Chemistry at an acidic, methionine-rich face: a designed two-helix minibinder against the DjlA N-terminal domain

The site considered here poses two chemical problems at once. Part of it is oily: the target's M96, L99, L103, M116 and A119 offer nonpolar surface that a binder can cover only with well-fitted side chains of its own. Around that patch lie many acidic residues, among them E55, E67, E100, D101, E107 and D109, together with a long glutamate-rich N-terminal tail. Acids invite positive charge, but R60, R112, K120 and R122 are interspersed with them, so a basic side chain may find a partner or a repulsive neighbor. The target was the Co-chaperone DjlA N-terminal domain-containing protein, from Bacteria; the binder was a 73-residue minibinder. Complex structures and verdicts on binding alike were computed, not measured, and whether any of these designs binds in reality is unknown.

Target sequence: MAEEAAEEAKEEAKEEAKEEAPAEEKKAEGTENQEAEAGNEKPKVDEDIPLSVDEMFGIRLQPAFIERLSDNGKMWLAKAMVNMLIADKVIDQSEMCYLEDALSLVESDEQRAALMETAKKREVSPMENLNTDRMYAGHFFYYLAMIVAADGKVKTSEVNYLMKICGKLGFPPRSAKDVLRWATDMVKLNKERGQMVEGFRHVSPLFADS

Starting binder sequence: DDDDEKERRFYESMERLARRMDRRHRRRLRRRRRRRRRRGLPPPSADEVAEANARFLAYQADLFALMYDLVFN

This is the structural model for those sequences.
Amino acid sequence: MAEEAAEEAKEEAKEEAKEEAPAEEKKAEGTENQEAEAGNEKPKVDEDIPLSVDEMFGIRLQPAFIERLSDNGKMWLAKAMVNMLIADKVIDQSEMCYLEDALSLVESDEQRAALMETAKKREVSPMENLNTDRMYAGHFFYYLAMIVAADGKVKTSEVNYLMKICGKLGFPPRSAKDVLRWATDMVKLNKERGQMVEGFRHVSPLFADS
Amino acid sequence: DDDDEKERRFYESMERLARRMDRRHRRRLRRRRRRRRRRGLPPPSADEVAEANARFLAYQADLFALMYDLVFN
Repeated sequence: MAEEAAEEAKEEAKEEAKEEAPAEEKKAEGTENQEAEAGNEKPKVDEDIPLSVDEMFGIRLQPAFIERLSDNGKMWLAKAMVNMLIADKVIDQSEMCYLEDALSLVESDEQRAALMETAKKREVSPMENLNTDRMYAGHFFYYLAMIVAADGKVKTSEVNYLMKICGKLGFPPRSAKDVLRWATDMVKLNKERGQMVEGFRHVSPLFADS
Repeated sequence: DDDDEKERRFYESMERLARRMDRRHRRRLRRRRRRRRRRGLPPPSADEVAEANARFLAYQADLFALMYDLVFN
């Protein structure tokens, strides 16, 4: 019974990840090459929607991973995401996808309503220490740091909240600066990759034999 | 001007998000059908599907209204 439910969740997560990834975002041009070779013609999703930095580097919270989390871990992460996004009482429209991502972590109507009310009030709700899902605490930390860094502009309010969350995850205070530096470097490298790929588009081919 | 461009970008973002939410909702309905079939149960009735769709549309509308408020107010 438990084993069968776990296998069902894995299958559903794989299907969900497949369908959502190509359509999730249209922000960056750096992912165009991976989409251009889409042997995945079915379903025919909008291939112009760019992958998030998380998706490109494989650090995103995938559906199969989410299904391994306890209900407490899901709600904890969703609360952390909402709190971080509203920390300065202003949400950029570039952050709307992360708000929907947070709400999608929980399936309870009550939990979703509580998260939406928190966002509506623009009042950061209290966070408890993460006492469950400890083997995934680092994945939570990476994901939150990538949200802070994702659009190349790092808001001070999000950094301050990430530092607070570092403590709630139980990590040394220095860890927040390290993970944010790593996240910022990944965004920078992805931009450099996109510029290099764009440069190659303008090169006339020089074939050795032809 | 800047205000018109900001509002245009917002609605473009909402359209993309709506498509993502629609796909997730359809996938959830398909998973529900598969789970019921594996348990030997009949598929959800047309009324049950309509109610699920209505609840989803209400949630989506509430979320977009919240997002508008968060961005512009």

In the starting model, the binder's helix 1 placed F10 on the target's Q93, M14 on M96, and L17 and M21 on E100. Its arginines paired mostly with acids: R20 with E100 and D101, R24 with E16 and E100, and R27 through R38 largely with glutamates of the tail. Helix 2 supplied the larger nonpolar surface, with Y59, L63, L66, M67, L70 and V71 spread over M96, L99, L103, M116, A119 and neighboring residues, while D69 formed a salt bridge with R122. This binder was the first parent sequence, and each variant below was compared with the parent sequence current at that point.

One variant combined R9A, R23Y and L70V. In the parent sequence, R9 only grazed the target's Q93, R23 lay against A23 in the tail, and L70 covered I91, A119 and R122. Predicted affinity decreased, so the parent sequence was retained. Y23 moved to I49, while V70 kept only I91 and lost its backbone hydrogen bond to R122. The smaller valine probably covered less surface, but the three swaps were not separated.

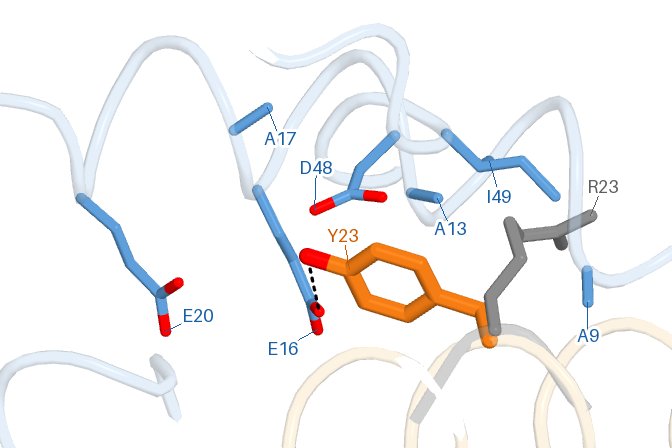
Close-up of R23Y, with the old binder laid onto the new pose: old side chain gray, new one orange, and target residues A9, A13, E16, A17, E20, D48 and I49 blue. Each close-up shows one of several predicted models, with close polar atoms joined by dashes; the text follows the consensus of the predictions, so the two can differ.

The R35K variant changed a helix 1 arginine that formed salt bridges with the target's E8 and E12. Predicted affinity was essentially unchanged, and the parent sequence stayed in place. K35 had no steady partner, yet R31 gained a salt bridge with E67 as the pose shifted. Neighboring arginines may have compensated for the lost pairing.

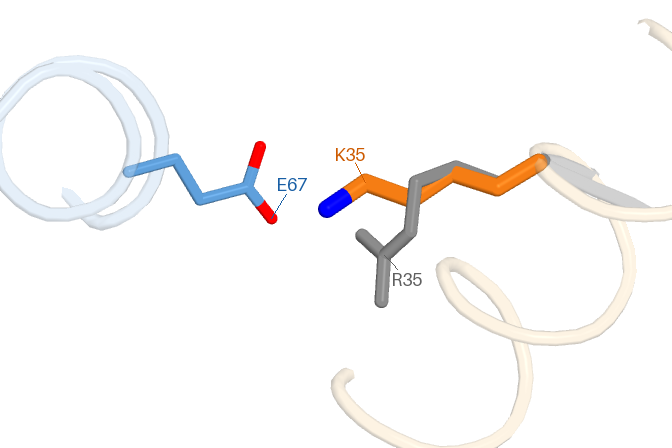
Close-up of R35K, with the old binder laid onto the new pose and target residue E67 drawn.

Another variant carried R9Y, F10L and R23Y. Before the swaps, R9 made marginal contact with the target's Q93, F10 rested on that same residue, and R23 touched A23. The combination was predicted to impair binding and was not carried forward. Y9 and L10 both met Q93, and Y23 reached E47, D48 and I49, but M14 lost M96 and R20 lost its salt bridge with E100. New contacts at the edited positions evidently did not offset the change as a whole; its cause cannot be assigned to one swap.

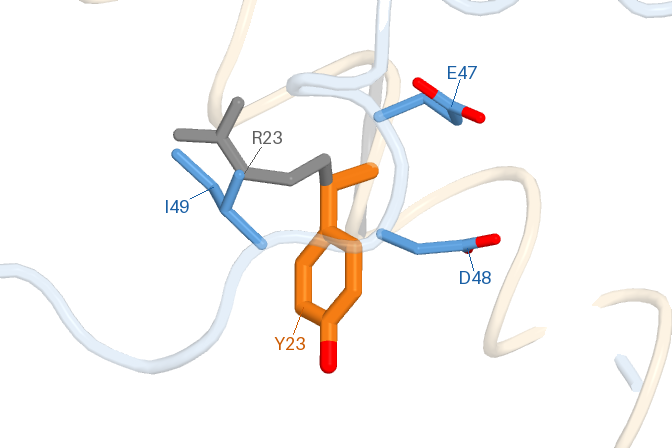
Close-up of R23Y, with the old binder laid onto the new pose and target residues E47, D48 and I49 drawn.

R30N, R34E and L70I were then tested together. R30 and R34 had formed salt bridges with the tail's E19 and E15, and L70 had covered I91, A119 and R122. Predicted affinity fell, leaving the parent sequence as it was. N30 and E34 held no steady contacts; I70 kept I91 and the backbone hydrogen bond to R122 but lost the packing on A119. Placing a negative charge at position 34, facing an acidic target, was a plausible contributor, though not an isolated one.

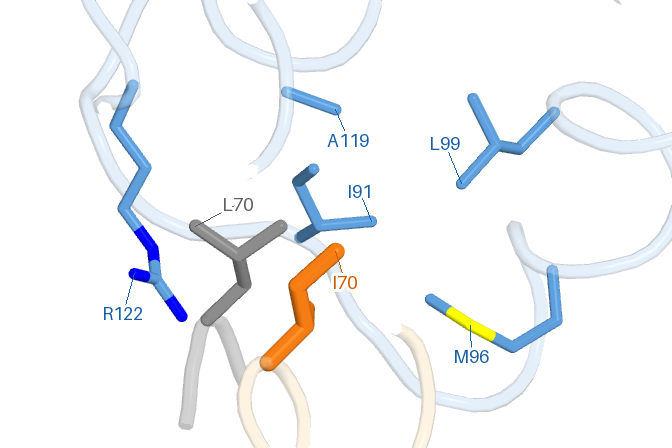
Close-up of L70I, with target residues I91, M96, L99, A119 and R122 drawn.

The R16N variant altered a helix 1 residue that had no steady contact with the target. There was no appreciable change in predicted affinity, and the swap was not adopted. N16 was equally without a partner, which probably explains the small effect, even though the pose shifted and R38 lost its salt bridge with E8.

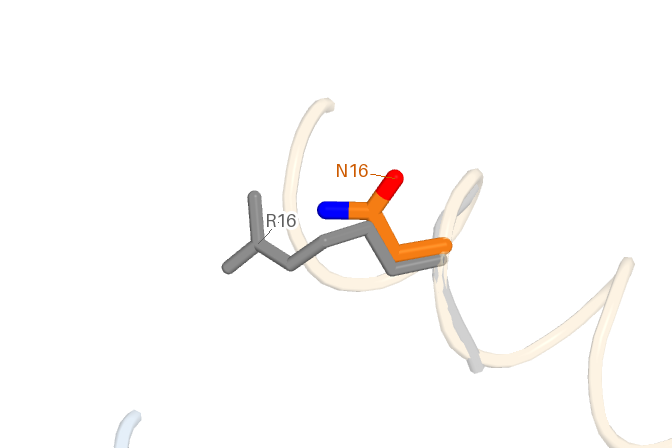
Close-up of R16N, with the old binder laid onto the new pose; no target residue is close enough to be drawn.

In the next variant, R9N, R24N and L70Q came together. R9 had only brushed the target's Q93; R24 had paired with E16 and E100 and lain against S104; L70 had covered I91, A119 and R122. Predicted affinity decreased sharply, and the parent sequence was kept. N24 was left with marginal contact to E100 and S104, while Q70 formed a hydrogen bond with R122 but no longer packed on I91 or A119. Loss of charge at 24 and of nonpolar surface at 70 could both have mattered.

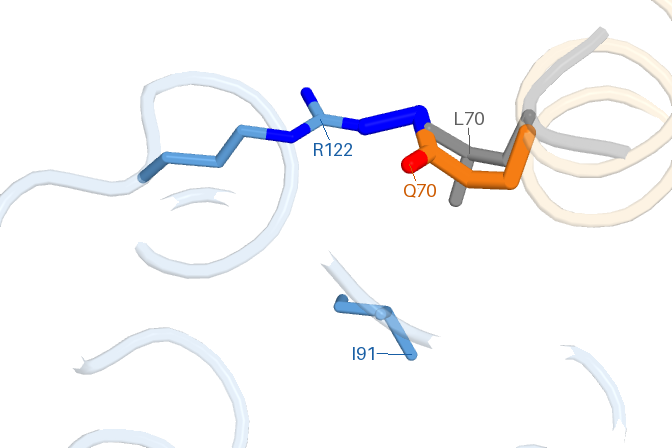
Close-up of L70Q, with the old binder laid onto the new pose and target residues I91 and R122 drawn.

F10L, R27K and L66Y formed another combination. F10 had packed on the target's Q93, R27 had paired with E19 and E20 and bonded to the backbone of E16, and L66 had covered M116, A119 and K120. The variant was predicted to impair binding, so none of its swaps entered the parent sequence. Y66 actually touched more of the target, adding M96 and L99 and a hydrogen bond to the backbone of A119. L10, however, barely met Q93, and K27 had no steady contact. The loss may lie with those two positions, but this was not isolated.

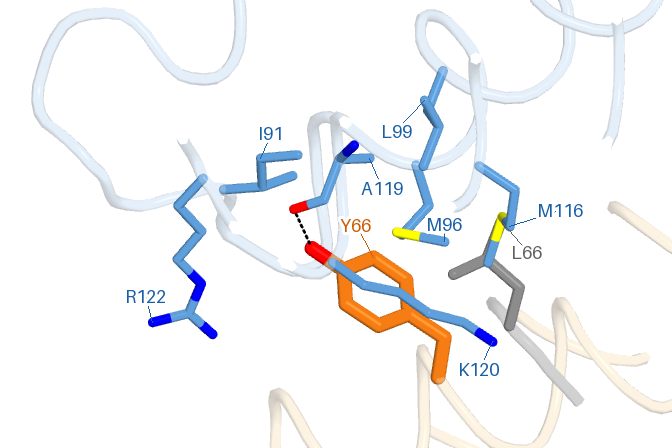
Close-up of L66Y, with target residues I91, M96, L99, M116, A119, K120 and R122 drawn.

The variant with L17V, R23Q and L70Q changed three residues that had touched, respectively, the target's E100, its A23, and the group I91, A119 and R122. Predicted affinity dropped by a large margin; the parent sequence remained unchanged. V17 still lay against E100 and Q23 came only marginally near E20. Q70 kept I91 but lost A119 and both contacts with R122. A polar amide probably suited this largely nonpolar pocket poorly, although the other swaps may have contributed.

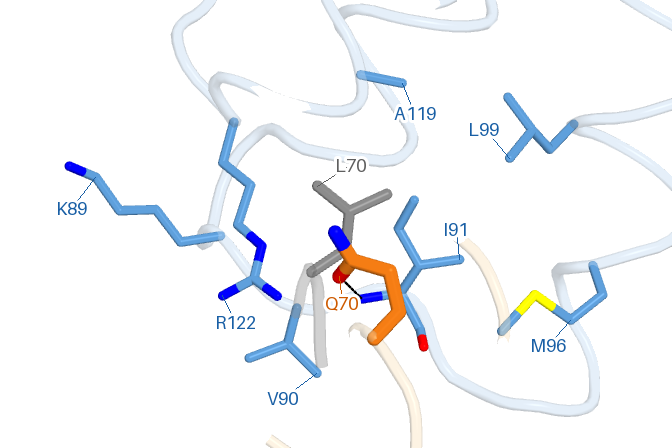
Close-up of L70Q, with target residues K89, V90, I91, M96, L99, A119 and R122 drawn.

R38H replaced an arginine near the end of helix 1 that had packed on the tail's E8 and formed a salt bridge with it. Predicted affinity held about level, and the arginine was retained. H38 had no steady target contact, and two other salt bridges to the tail, from R31 and R35, also disappeared. That so little followed suggests these tail pairings counted for little in the prediction.

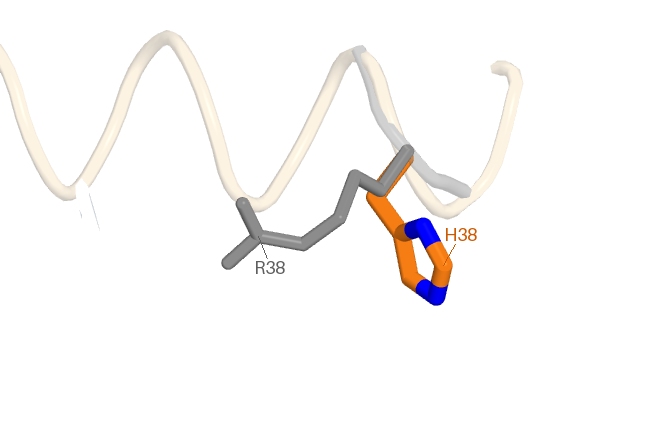
Close-up of R38H, with the old binder laid onto the new pose; no target residue is close enough to be drawn.

With R23K, the swapped arginine had rested on the target's A23. Binding was predicted to be much the same, and the parent sequence did not change. K23 held no steady contact, while K6 gained a backbone hydrogen bond to Q93 and M67 reached E100. The swap preserved positive charge, which may be why it was tolerated.

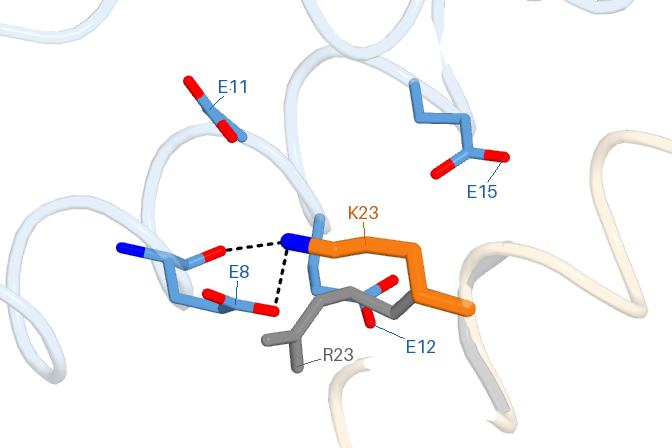
Close-up of R23K, with the old binder laid onto the new pose and target residues E8, E11, E12 and E15 drawn.

The R9Y variant tested alone a swap seen earlier in combination; R9 had made only slight contact with the target's Q93. Predicted affinity barely moved, and R9 was kept. Y9 did pack on Q93, but R31 and R38 lost salt bridges with E12 and E8. The added aromatic contact seems to have brought no clear net benefit.

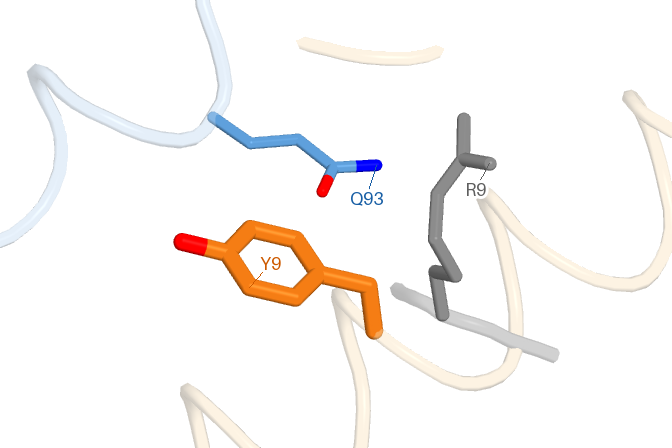
Close-up of R9Y, with target residue Q93 drawn.

F10H, R20Y and L70M were swapped together. F10 had packed on the target's Q93, R20 had formed salt bridges with E100 and D101, and L70 had covered I91, A119 and R122. The result was a decrease in predicted affinity, and the parent sequence was retained. H10 scarcely touched Q93, and Y20 exchanged the acidic partners for a hydrogen bond to R60. M70 kept I91 and A119 and added L99, so its own contacts do not explain the loss.

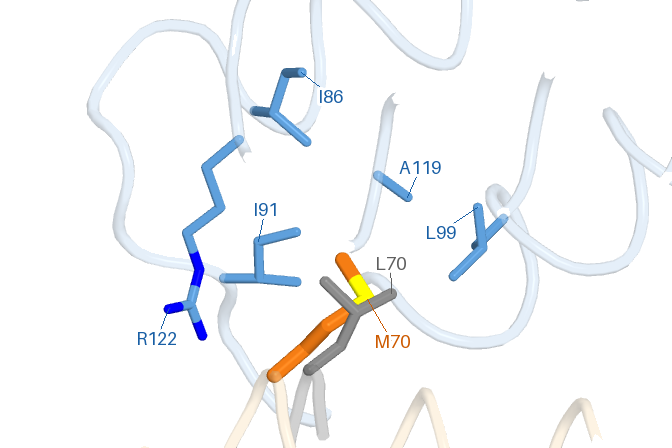
Close-up of L70M, with target residues I86, I91, L99, A119 and R122 drawn.

R20L removed the arginine that had paired with the target's E100 and D101. Predicted affinity showed no real change, and the swap was not carried forward. L20 made only faint contact with R60 and E100, while R24 packed on E100 and R31 paired with E67. Other arginines may have made up for the missing charge.

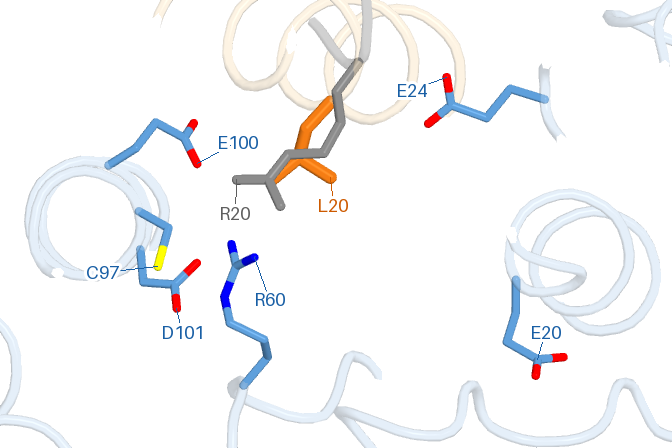
Close-up of R20L, with target residues E20, E24, R60, C97, E100 and D101 drawn.

S13R, R20Q and L63F were combined in a further variant. S13 had lacked a steady contact, R20 had paired with the target's E100 and D101, and L63 had packed on L103 and M116. This combination was predicted to improve binding and became the new parent sequence. R13 bonded to Q93 and packed on Q93, S94 and M96; Q20 bonded to both R60 and E100; F63 covered L99, E100 and L103. L17 also reached M96 and C97. The longer side chain at 13 and the larger ring at 63 probably helped, but their shares remain unknown.

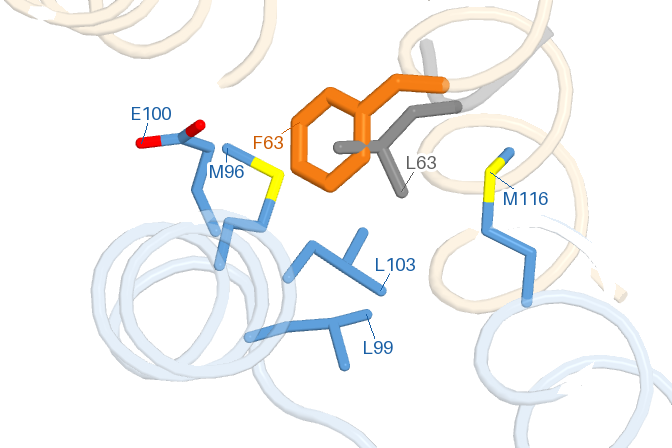
Close-up of L63F, with the old binder laid onto the new pose and target residues M96, L99, E100, L103 and M116 drawn.

From that parent sequence, R24H was tested. R24 now formed salt bridges with the target's E100 and D101 and packed on D101 and S104, but it also sat close to the like-charged R60. Predicted affinity increased, and H24 was carried into the parent sequence. It kept a hydrogen bond to E100 and its packing on D101 and S104, while M14 regained M96 and Q20 reached C97. Relief from repulsion by R60 is a likely reason.

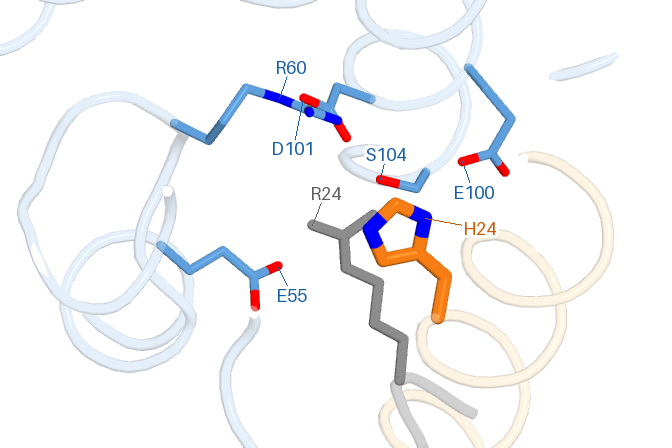
Close-up of R24H, with target residues E55, R60, E100, D101 and S104 drawn.

Y59F removed a hydroxyl from a helix 2 residue that lay against the target's L103, R112 and M116. Predicted affinity stayed about the same, and Y59 was retained. F59 touched the same three residues, suggesting that the ring mattered more than the hydroxyl.

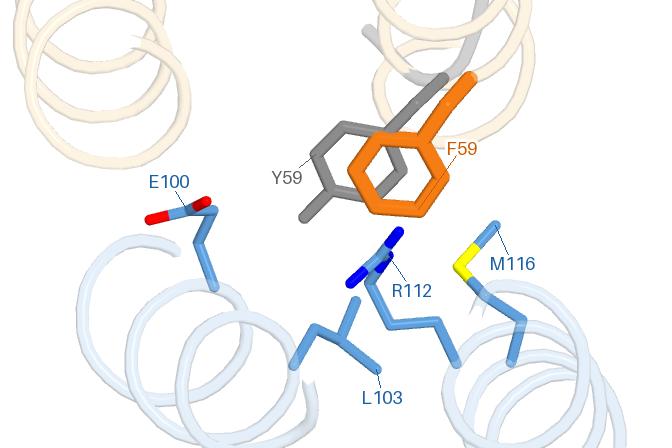
Close-up of Y59F, with target residues E100, L103, R112 and M116 drawn.

The best design overall was therefore the parent sequence carrying S13R, R20Q, L63F and R24H, with a predicted affinity far above that of the starting binder.

Final binder sequence: DDDDEKERRFYERMERLARQMDRHHRRRLRRRRRRRRRRGLPPPSADEVAEANARFLAYQADFFALMYDLVFN

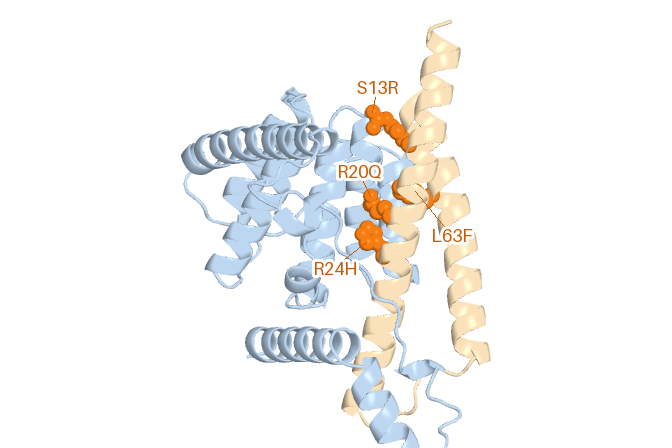
The whole final complex, with the target pale blue, the binder pale orange, and side chains that differ from the start shown as orange spheres.

Taken together, the predictions favor a binder that covers the target's nonpolar patch first and then matches the charges around it. In the final model, M14, L17 and M67 met M96, F63 covered L99 and L103, and Y59 and L66 lay against M116. These positions call for nonpolar or aromatic side chains. Position 70, facing I91 and A119, appears to want a nonpolar residue: both combinations containing glutamine there fared far worse. Valine, isoleucine and methionine also appeared only in losing combinations, so leucine is the safest choice, though not a proven optimum. F10 deserves similar caution, since leucine and histidine there were likewise tested only alongside other swaps.

At the mixed-charge edge, the predictions favor side chains that can serve both signs. Q20 met R60 as well as E100 and D101, and H24 kept E100 without placing a full arginine charge beside R60. Position 13 rewards reach toward Q93 and M96, with the doubt that S13R was never tested alone.

Elsewhere, positive charge suits the acidic surroundings. In the final model, R27 paired with E55, R30 and R33 with D46, R34 with E67, R31 and R35 with E107, and R55 with D109, while D69 answered R122. Single swaps at 16, 35 and 38 changed little, so no one of those arginines looked essential in the starting context. What to avoid is a polar amide at position 70, probably an acid among the helix 1 arginines, and strong positive charge crowded against R60.